Tuning a minibinder against a Cellulomonas DUF4262 protein

Our starting design is a 91-residue minibinder, and its target is a DUF4262 domain-containing protein from Cellulomonas, possibly just one domain of it. All the structures and binding outcomes here are computed, and none is measured.

Target sequence: MRTHEDHALRGEIELYGWALQYVVGARLATSFGYTAGLHLRDLPELVDAGLPPEQAWLVLDDVAGRATAGLALDDGAVVGDLPLGLHARLVAVEDTTELHRARALTGSPDRLRALHLDLSVA

Starting binder: RIYMETDDGYEFEVDDNGNYAVINEDKLDKDTLEKILKQLLNVTESKKIIRLIKKVKKKIKKMSIEEIIKLIAKLIYLLFGGEIDEDDFFN

This is the structural model for those sequences.
């Protein structure tokens, strides 16, 4: 089952610290982006919903970059000055089953932590 | 590399050189590919991308499965901020 695709994903994570994924749902509101690989740094994965693909990735990249630079990512925290004039409240994700690539990177997928970015216009 | 999946489990990987891979490619049929095009339509407000999706949908009955997948990969690349001239899209 492991292929060159799996190797490329792991290489991207080693080089940049995380990879970005997008899941297309039936509507924009149910479509979401997420990170894969932040958990290897003992950080929660990040999720944002309701944005088109490029915008979802832009926001996730910004927050992931801050987290790897030392910003504390706690349930309930507020992160301001995001791209697109946004701010986010971080909300613990109870069910990570849809984060397929992030779960595939860990031997303990039931322990995977994730935070949803509850986005608002500032 | 761009990683995108549909909510029913089809996974696309697309790079900026035009290479792509599809998980479960052998399960794809034209009805499924048309559903995927509709899902892509729902996540963009770009007039260019919308126009291209509609053109693919009009021609889908005359295309092979492989041709449609190649065009979907190009649409995914565009959705993530890639650049393809509209005149070159079907080439």
């Amino acid at each position: 089952m492991r292929t060159h695709e799996d190797h490329a994903l792991r290489g991207e994570i080693e080089l940049y610290g995380w990879a970005l994924q997008y899941v297309v749902g039936a509507r924009l509101a149910t479509s979401f982006g997420y990170t894969a690989g932040l958990h290897l740094r003992d950080l929660p994965e990040l999720v944002d919903a309701g944005l088109p693909p490029e915008q979802a990735w832009l926001v996730l990249d910004d927050v992931a970059g801050r987290a790897t630079a030392g910003l504390a990512l706690d349930d309930g925290a507020v992160v301001g000055d995001l791209p697109l004039g946004l701010h986010a409240r971080l909300v613990a994700v109870e069910d990570t089953t849809e984060l397929h690539r992030a779960r595939a990177l860990t031997g303990s997928p039931d322990r995977l932590r994730a935070l949803h970015l509850d986005l608002s216009v500032a | 590399r761009i990683y995108m999946e549909t909510d029913d489990g089809y996974e696309f990987e697309v790079d900026d050189n035009g290479n792509y891979a599809v998980i479960n490619e052998d399960k794809l049929d034209k009805d499924t590919l048309e559903k995927i095009l509709k899902q892509l339509l729902n996540v963009t407000e770009s007039k260019k991308i919308i126009r291209l999706i509609k053109k693919v949908k009009k021609k889908i009955k005359k295309m092979s499965i492989e041709e449609i997948i190649k065009l979907i990969a190009k649409l995914i690349y565009l959705l993530f901020g890639g650049e393809i001239d509209e005149d070159d899209f079907f080439n």

The binder's first strand lies alongside a target strand, making backbone hydrogen bonds to the target's Tyr22 and Val24. From the binder's helices, Val43, Leu79 and Phe80 gather around the target's Pro53, and on its second strand Glu11 and Glu13 form salt bridges with the target's Arg101. Each round makes one mutation in the running best and is judged against it.

What happens with G81L, at a binder loop glycine that only grazes the target's Glu54? Predicted affinity decreases. Leucine finds no steady partner on the target, and the loop may need glycine's freedom to bend.

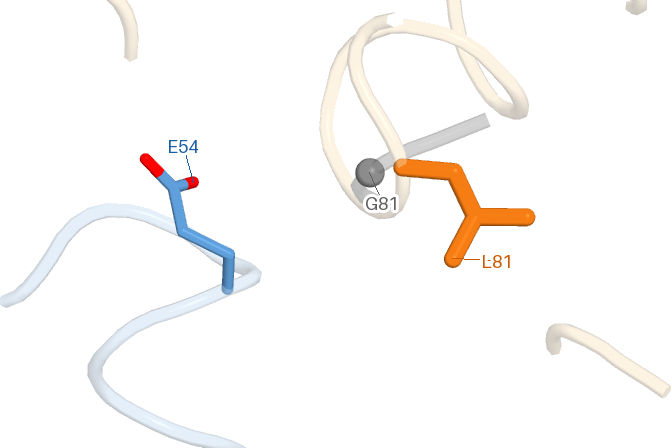
G81L near the target's Glu54, with the old side chain gray, the new one orange and target residues blue, as in all the close-ups. Throughout, dashed lines are the polar contacts of just the one model drawn; the text follows the consensus of the predictions, so the two can differ.

The binder's Glu13 pairs with the target's Arg101 but also sits near the target's Glu5, so what does reversing its charge with E13R do? Predicted affinity is about the same. The salt bridge gives way to a like-charge approach to Arg101, while the one to Glu5 disappears. With both charges nearby, the effects may cancel.

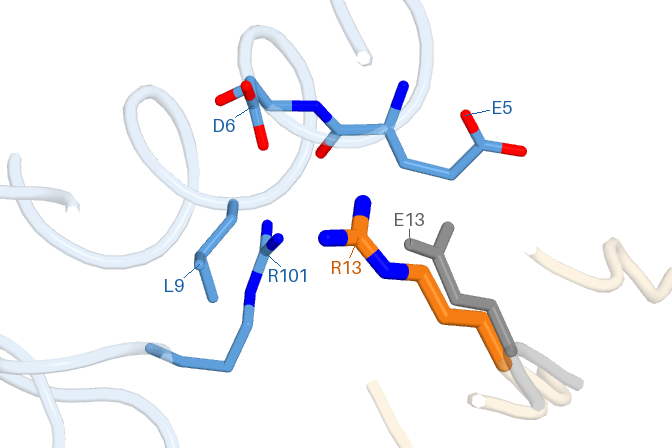
E13R among the target's Glu5, Asp6, Leu9 and Arg101.

How does V43D fare, where the valine on the binder's first helix rests against the target's Leu28 and Pro53? Predicted affinity decreases sharply. No reliable binding pose emerges, probably because a carboxylate among these nonpolar groups would lose its water with nothing in return.

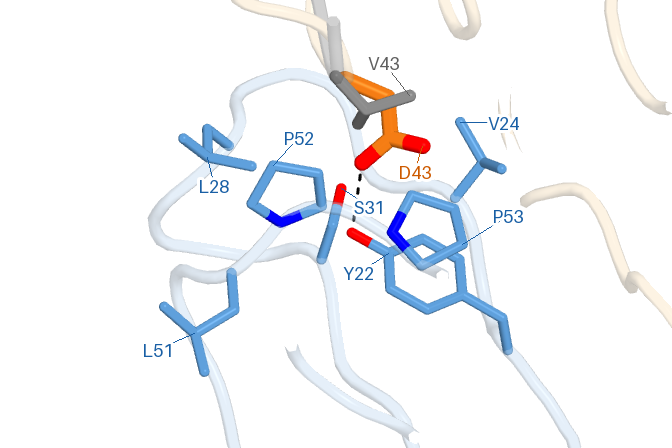
V43D with the target's Tyr22, Val24, Leu28 and Pro53.

On the same helix, Leu40 only brushes the target's Val24: what follows from L40R? There is a large decrease in predicted affinity, and the complex cannot be placed with confidence. So faint a contact hardly explains this, though the leucine may support the binder's own packing.

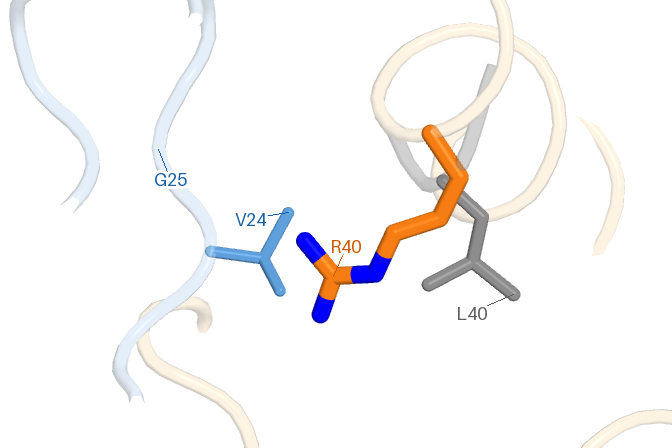
L40R, laid onto the earlier pose, near the target's Val24 and Gly25.

What about Q39N, which shortens a binder amide lying against the target's Val24? Predicted affinity holds steady. Asparagine leans on the target's Gly25 instead, apparently an even exchange.

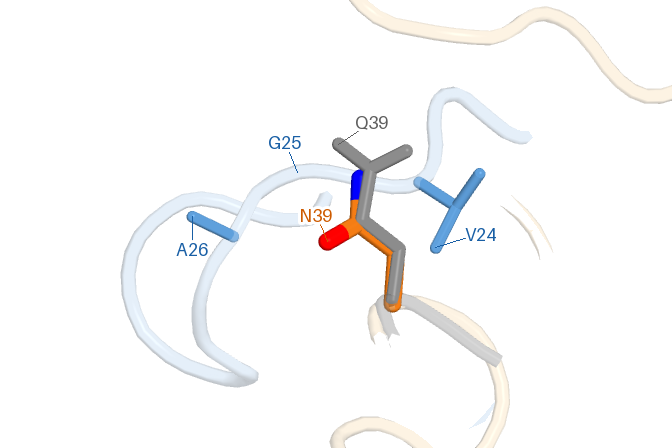
Q39N beside the target's Val24, Gly25 and Ala26.

In the binder's first strand, Met4 nestles against the target's Tyr22 and Val24, so where does M4R lead? Predicted affinity decreases steeply. The binder adopts a different pose, with the arginine salt-bridged to the target's Glu5 and close to its Arg101. The nonpolar patch that held methionine seems a poor home for a charge.

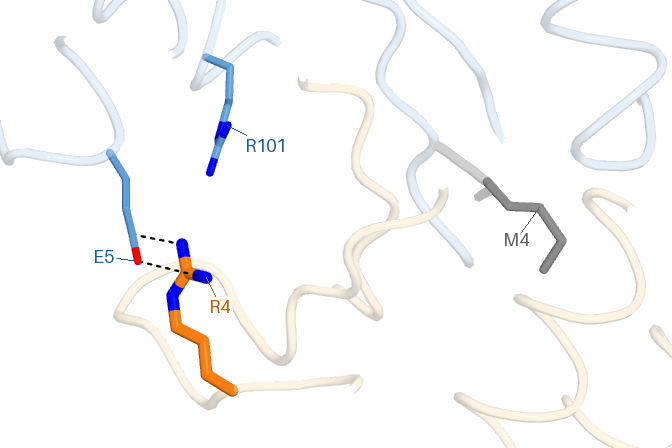
M4R with the target's Glu5 and Arg101, the old binder laid onto the new pose.

What does R1Y do at the binder's tip, where arginine skims the target's Ala8, Glu12 and Trp57? It leaves predicted affinity essentially unchanged. Tyrosine settles on Ala8 and its backbone hydrogen-bonds to Glu12, but contacts at a chain end may be too mobile to count for much.

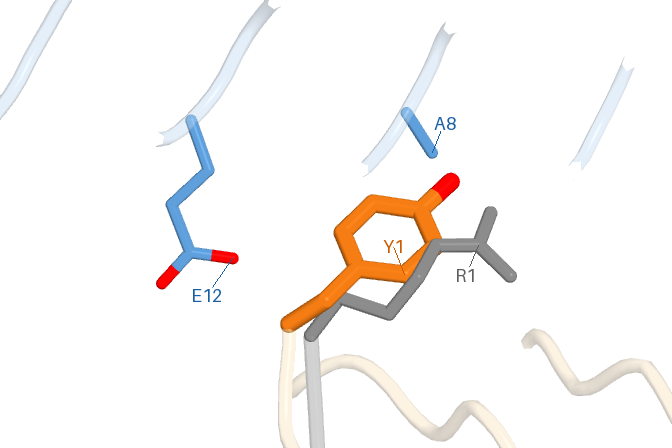
R1Y next to the target's Ala8 and Glu12.

The binder's Tyr3 touches the target's Leu9, Gln21 and Arg101 and pairs its backbone with the target's Tyr22; what comes of Y3P? Predicted affinity decreases. Only the Gln21 contact survives. Proline has neither a backbone NH to donate nor tyrosine's reach, and both losses probably matter.

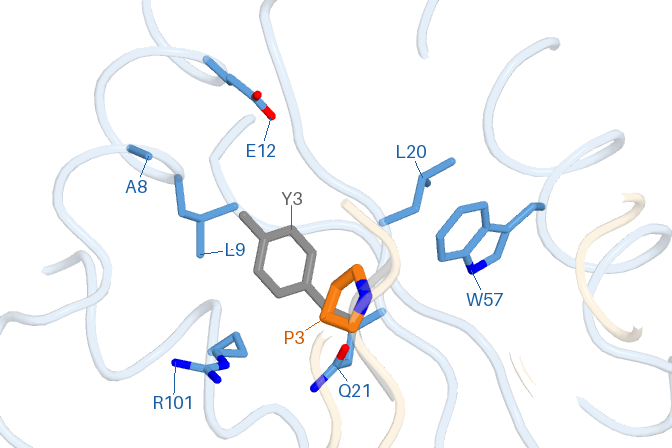
Y3P with the target's Leu9, Gln21 and Arg101.

How does the binder take L79Y, on its third helix, where leucine meets the target's Pro53? Predicted affinity decreases by a wide margin. Tyrosine still reaches Pro53, but the binder's Val43 loses that residue and shifts toward the target's Val24 and Arg27, while the binder's Met4 leaves the target's Tyr22. The bulky ring seems to displace its neighbors.

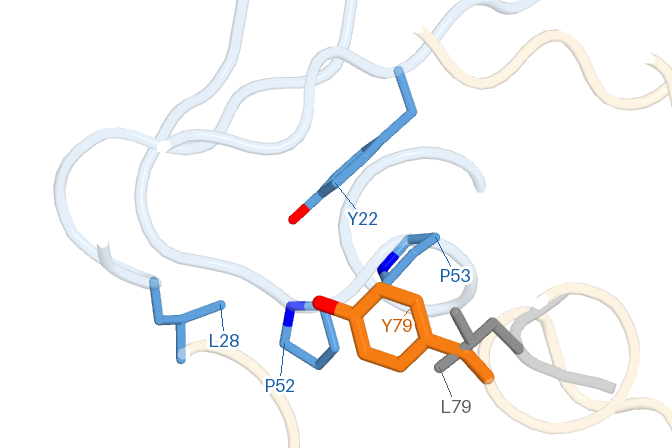
L79Y among the target's Tyr22, Leu28, Pro52 and Pro53.

Back at the binder's Tyr3, with its strand pairing and its hold on the target's Leu9, Gln21 and Arg101, what does Y3W bring? The result is a decrease in predicted affinity. Tryptophan keeps all those contacts, but the binder's Met4 and Asp7 slip off the target's Tyr22 and Gly25, respectively. In this pose, tyrosine may fit better than either a larger ring or proline.

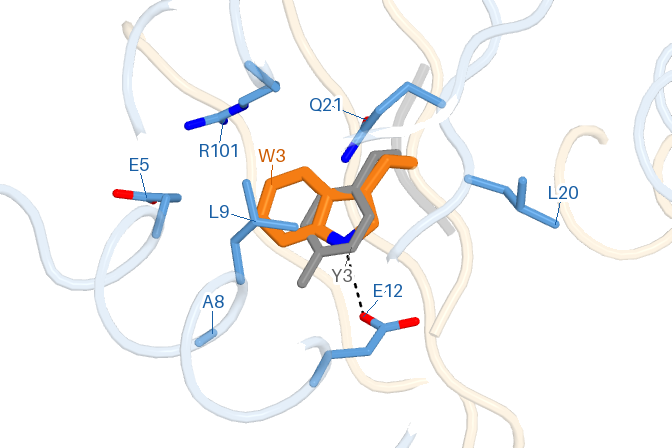
Y3W with the target's Leu9, Gln21 and Arg101.

Farther along that strand, Asp7 makes a backbone hydrogen bond to the target's Val24 and touches its Gly25, so how does D7L turn out? Predicted affinity increases, and D7L enters the running best. Leucine stays against Gly25, although the hydrogen bond is gone. This uncharged stretch of target loop plausibly prefers a hydrocarbon to a carboxylate.

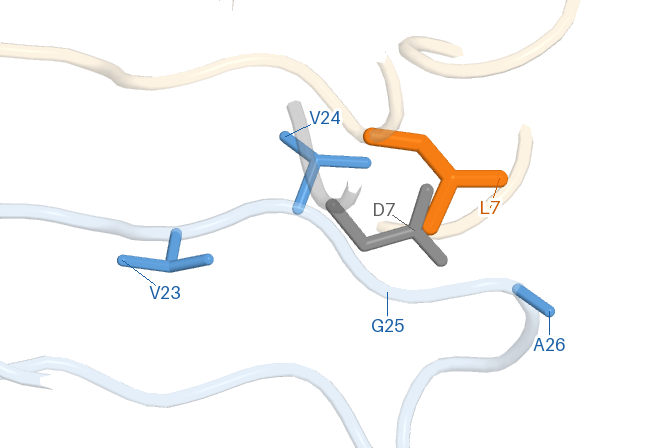
D7L beside the target's Val23, Val24, Gly25 and Ala26.

What happens with I23D, where a binder loop isoleucine just reaches the target's Arg101? Predicted affinity increases, so the running best now carries both D7L and I23D. Aspartate makes only glancing contact with the target's Glu5, and the binder's Tyr3 gains packing against Arg101. These contacts explain little, though an exposed loop may be more comfortable with a polar residue.

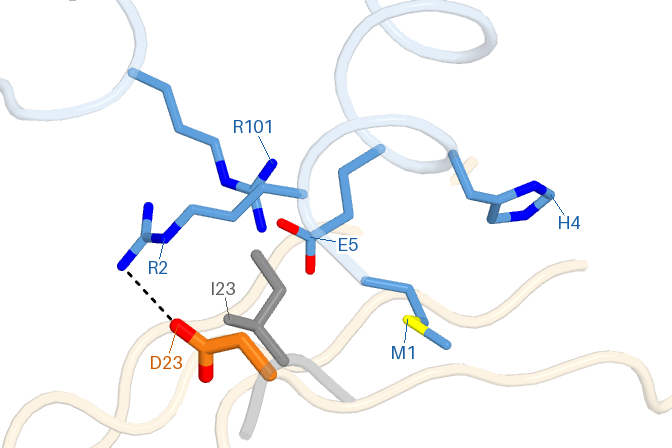
I23D near the target's Arg2, His4, Glu5 and Arg101.

Phe12, on the binder's second strand, has no lasting contact with the target: what is the effect of F12V? Predicted affinity decreases greatly. Valine has no such contact either, yet the contacts of the binder's Tyr3 and Leu7 rearrange. The ring probably braces the binder from within and holds the first strand in place.

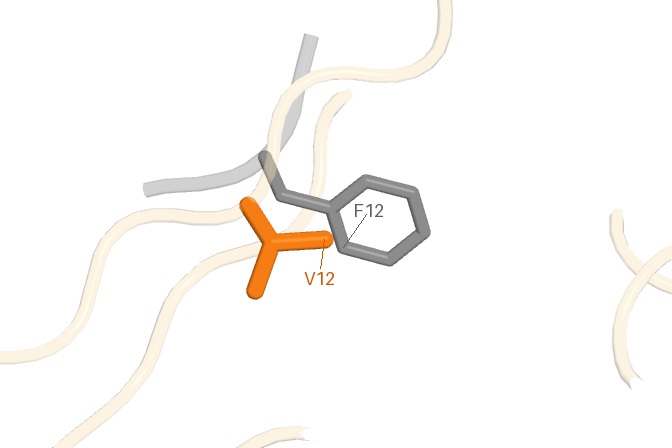
F12V, with no target residue close enough to be drawn.

The binder's Glu5 pairs its backbone with the target's Tyr22 and Val24, lies against its Val23 and hydrogen-bonds to its His100, so what does E5M do? Predicted affinity increases, and E5M joins D7L and I23D in the running best. The pose shifts, with methionine packing against the target's Tyr22, Val24 and Pro53. The binder's Arg1 gains a salt bridge to the target's Glu12 and rests on its Tyr16 and Trp57.

The strand appears to slide by one residue: the binder's Thr6 takes over the backbone pairing, and Met5 occupies the patch that Met4 held. The gain may therefore belong to the whole new arrangement.

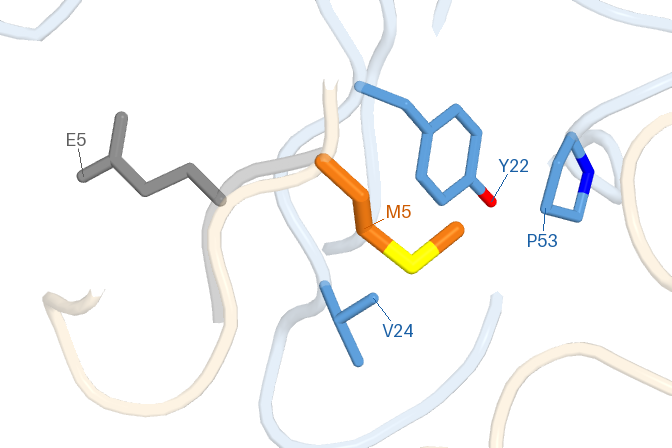
E5M with the target's Tyr22, Val24 and Pro53, the old binder laid onto the new pose.

What about N24D, at a binder loop asparagine with no steady target partner? Predicted affinity hardly moves. Aspartate just grazes the target's Arg2, probably too loosely for the opposite charges to help.

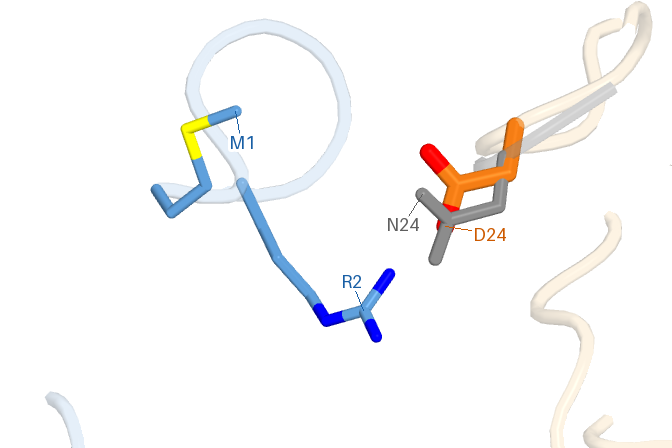
N24D near the target's Met1 and Arg2.

The binder's Ile2 now lies against the target's Ala8 and Glu12, with a backbone hydrogen bond to the latter; how does I2S compare? Predicted affinity stays level. Serine gives up Ala8 but keeps both interactions with Glu12, which suggests that the larger side chain adds little.

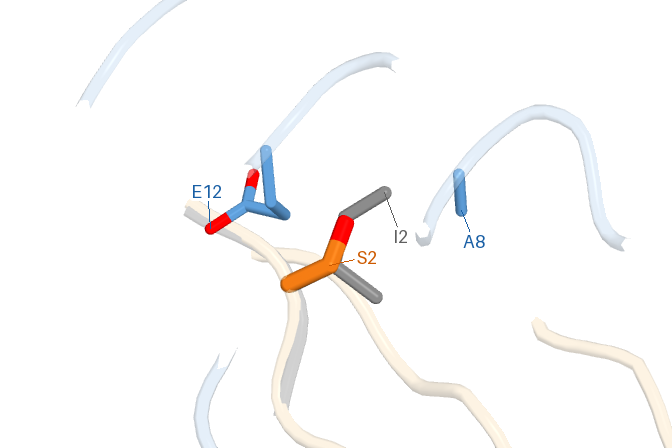
I2S beside the target's Ala8 and Glu12.

What follows from F80Y, where the phenylalanine on the binder's third helix covers the target's Pro53 and Trp57? There is no appreciable change in predicted affinity. Tyrosine keeps both contacts, so the ring likely does the work and the hydroxyl is simply accommodated.

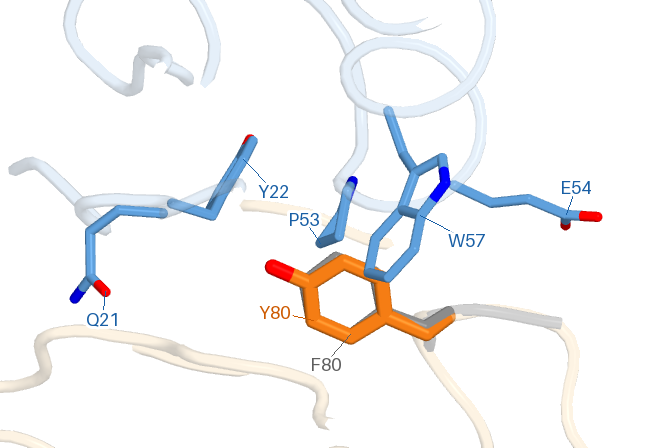
F80Y with the target's Tyr22, Pro53, Glu54 and Trp57.

With the binder's Thr6 backbone-paired to the target's Tyr22 and Val24 and resting on its Val23, how does T6I fare? Predicted affinity is much as before. Isoleucine preserves all these contacts, perhaps because both residues are beta-branched and suit a strand.

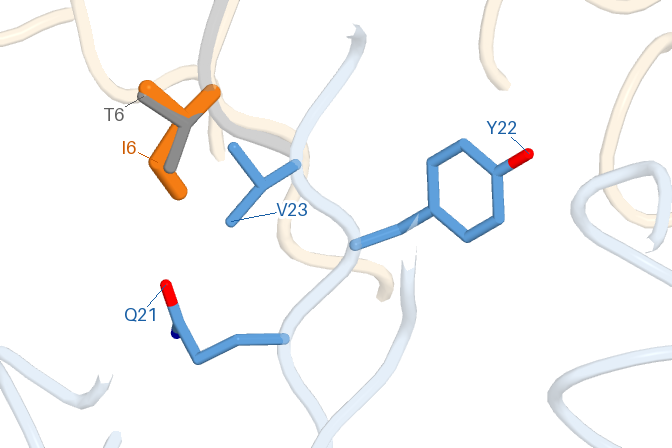
T6I alongside the target's Gln21, Tyr22 and Val23.

And what does E13Q do, neutralizing the binder glutamate that pairs with the target's Arg101? Predicted affinity remains about the same. Glutamine loses the salt bridge and only skims the target's Glu5 and Ala8. Together with E13R, this suggests that the bridge contributes little overall.

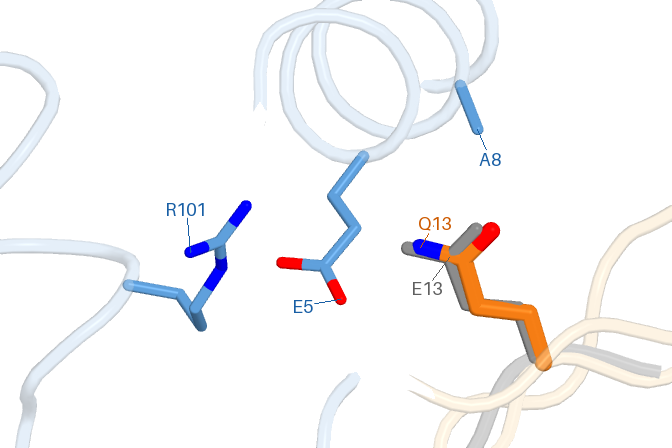
E13Q near the target's Glu5, Ala8 and Arg101.

The best design overall carries D7L, I23D and E5M. Its predicted affinity is far higher than that of the starting design, and its interface is modelled with confidence.

Final binder: RIYMMTLDGYEFEVDDNGNYAVDNEDKLDKDTLEKILKQLLNVTESKKIIRLIKKVKKKIKKMSIEEIIKLIAKLIYLLFGGEIDEDDFFN

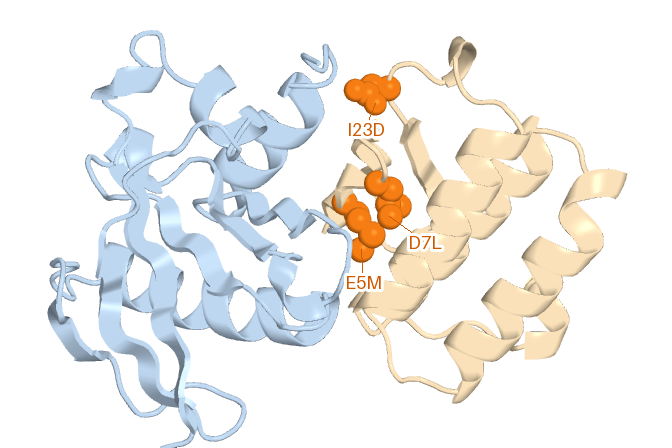
The final complex, with the target pale blue, the binder pale orange and the side chains that differ from the start as orange spheres.

So what does this target want from a binder? The predictions favor a strand paired with the target's Tyr22 and Val24, here through the backbones of the binder's Met4 and Thr6. Beside it, they favor nonpolar cover for the target's Tyr22, Val24, Leu28, Pro53 and Trp57. On the binder, that means methionine at position 5, valine at 43, leucine at 79 and an aromatic ring at 80, with leucine preferred over aspartate at 7. Aspartate is preferred over isoleucine at loop position 23, while binder positions 2, 13, 24 and 39 tolerate the alternatives tried.

The predictions disfavor charges pointing into the nonpolar patch, proline in the paired strand, and larger rings at binder position 79 or, in the starting pose, position 3. They also favor keeping the binder's Phe12, Leu40 and Gly81, which make little or no contact with the target but probably maintain the shape that meets it.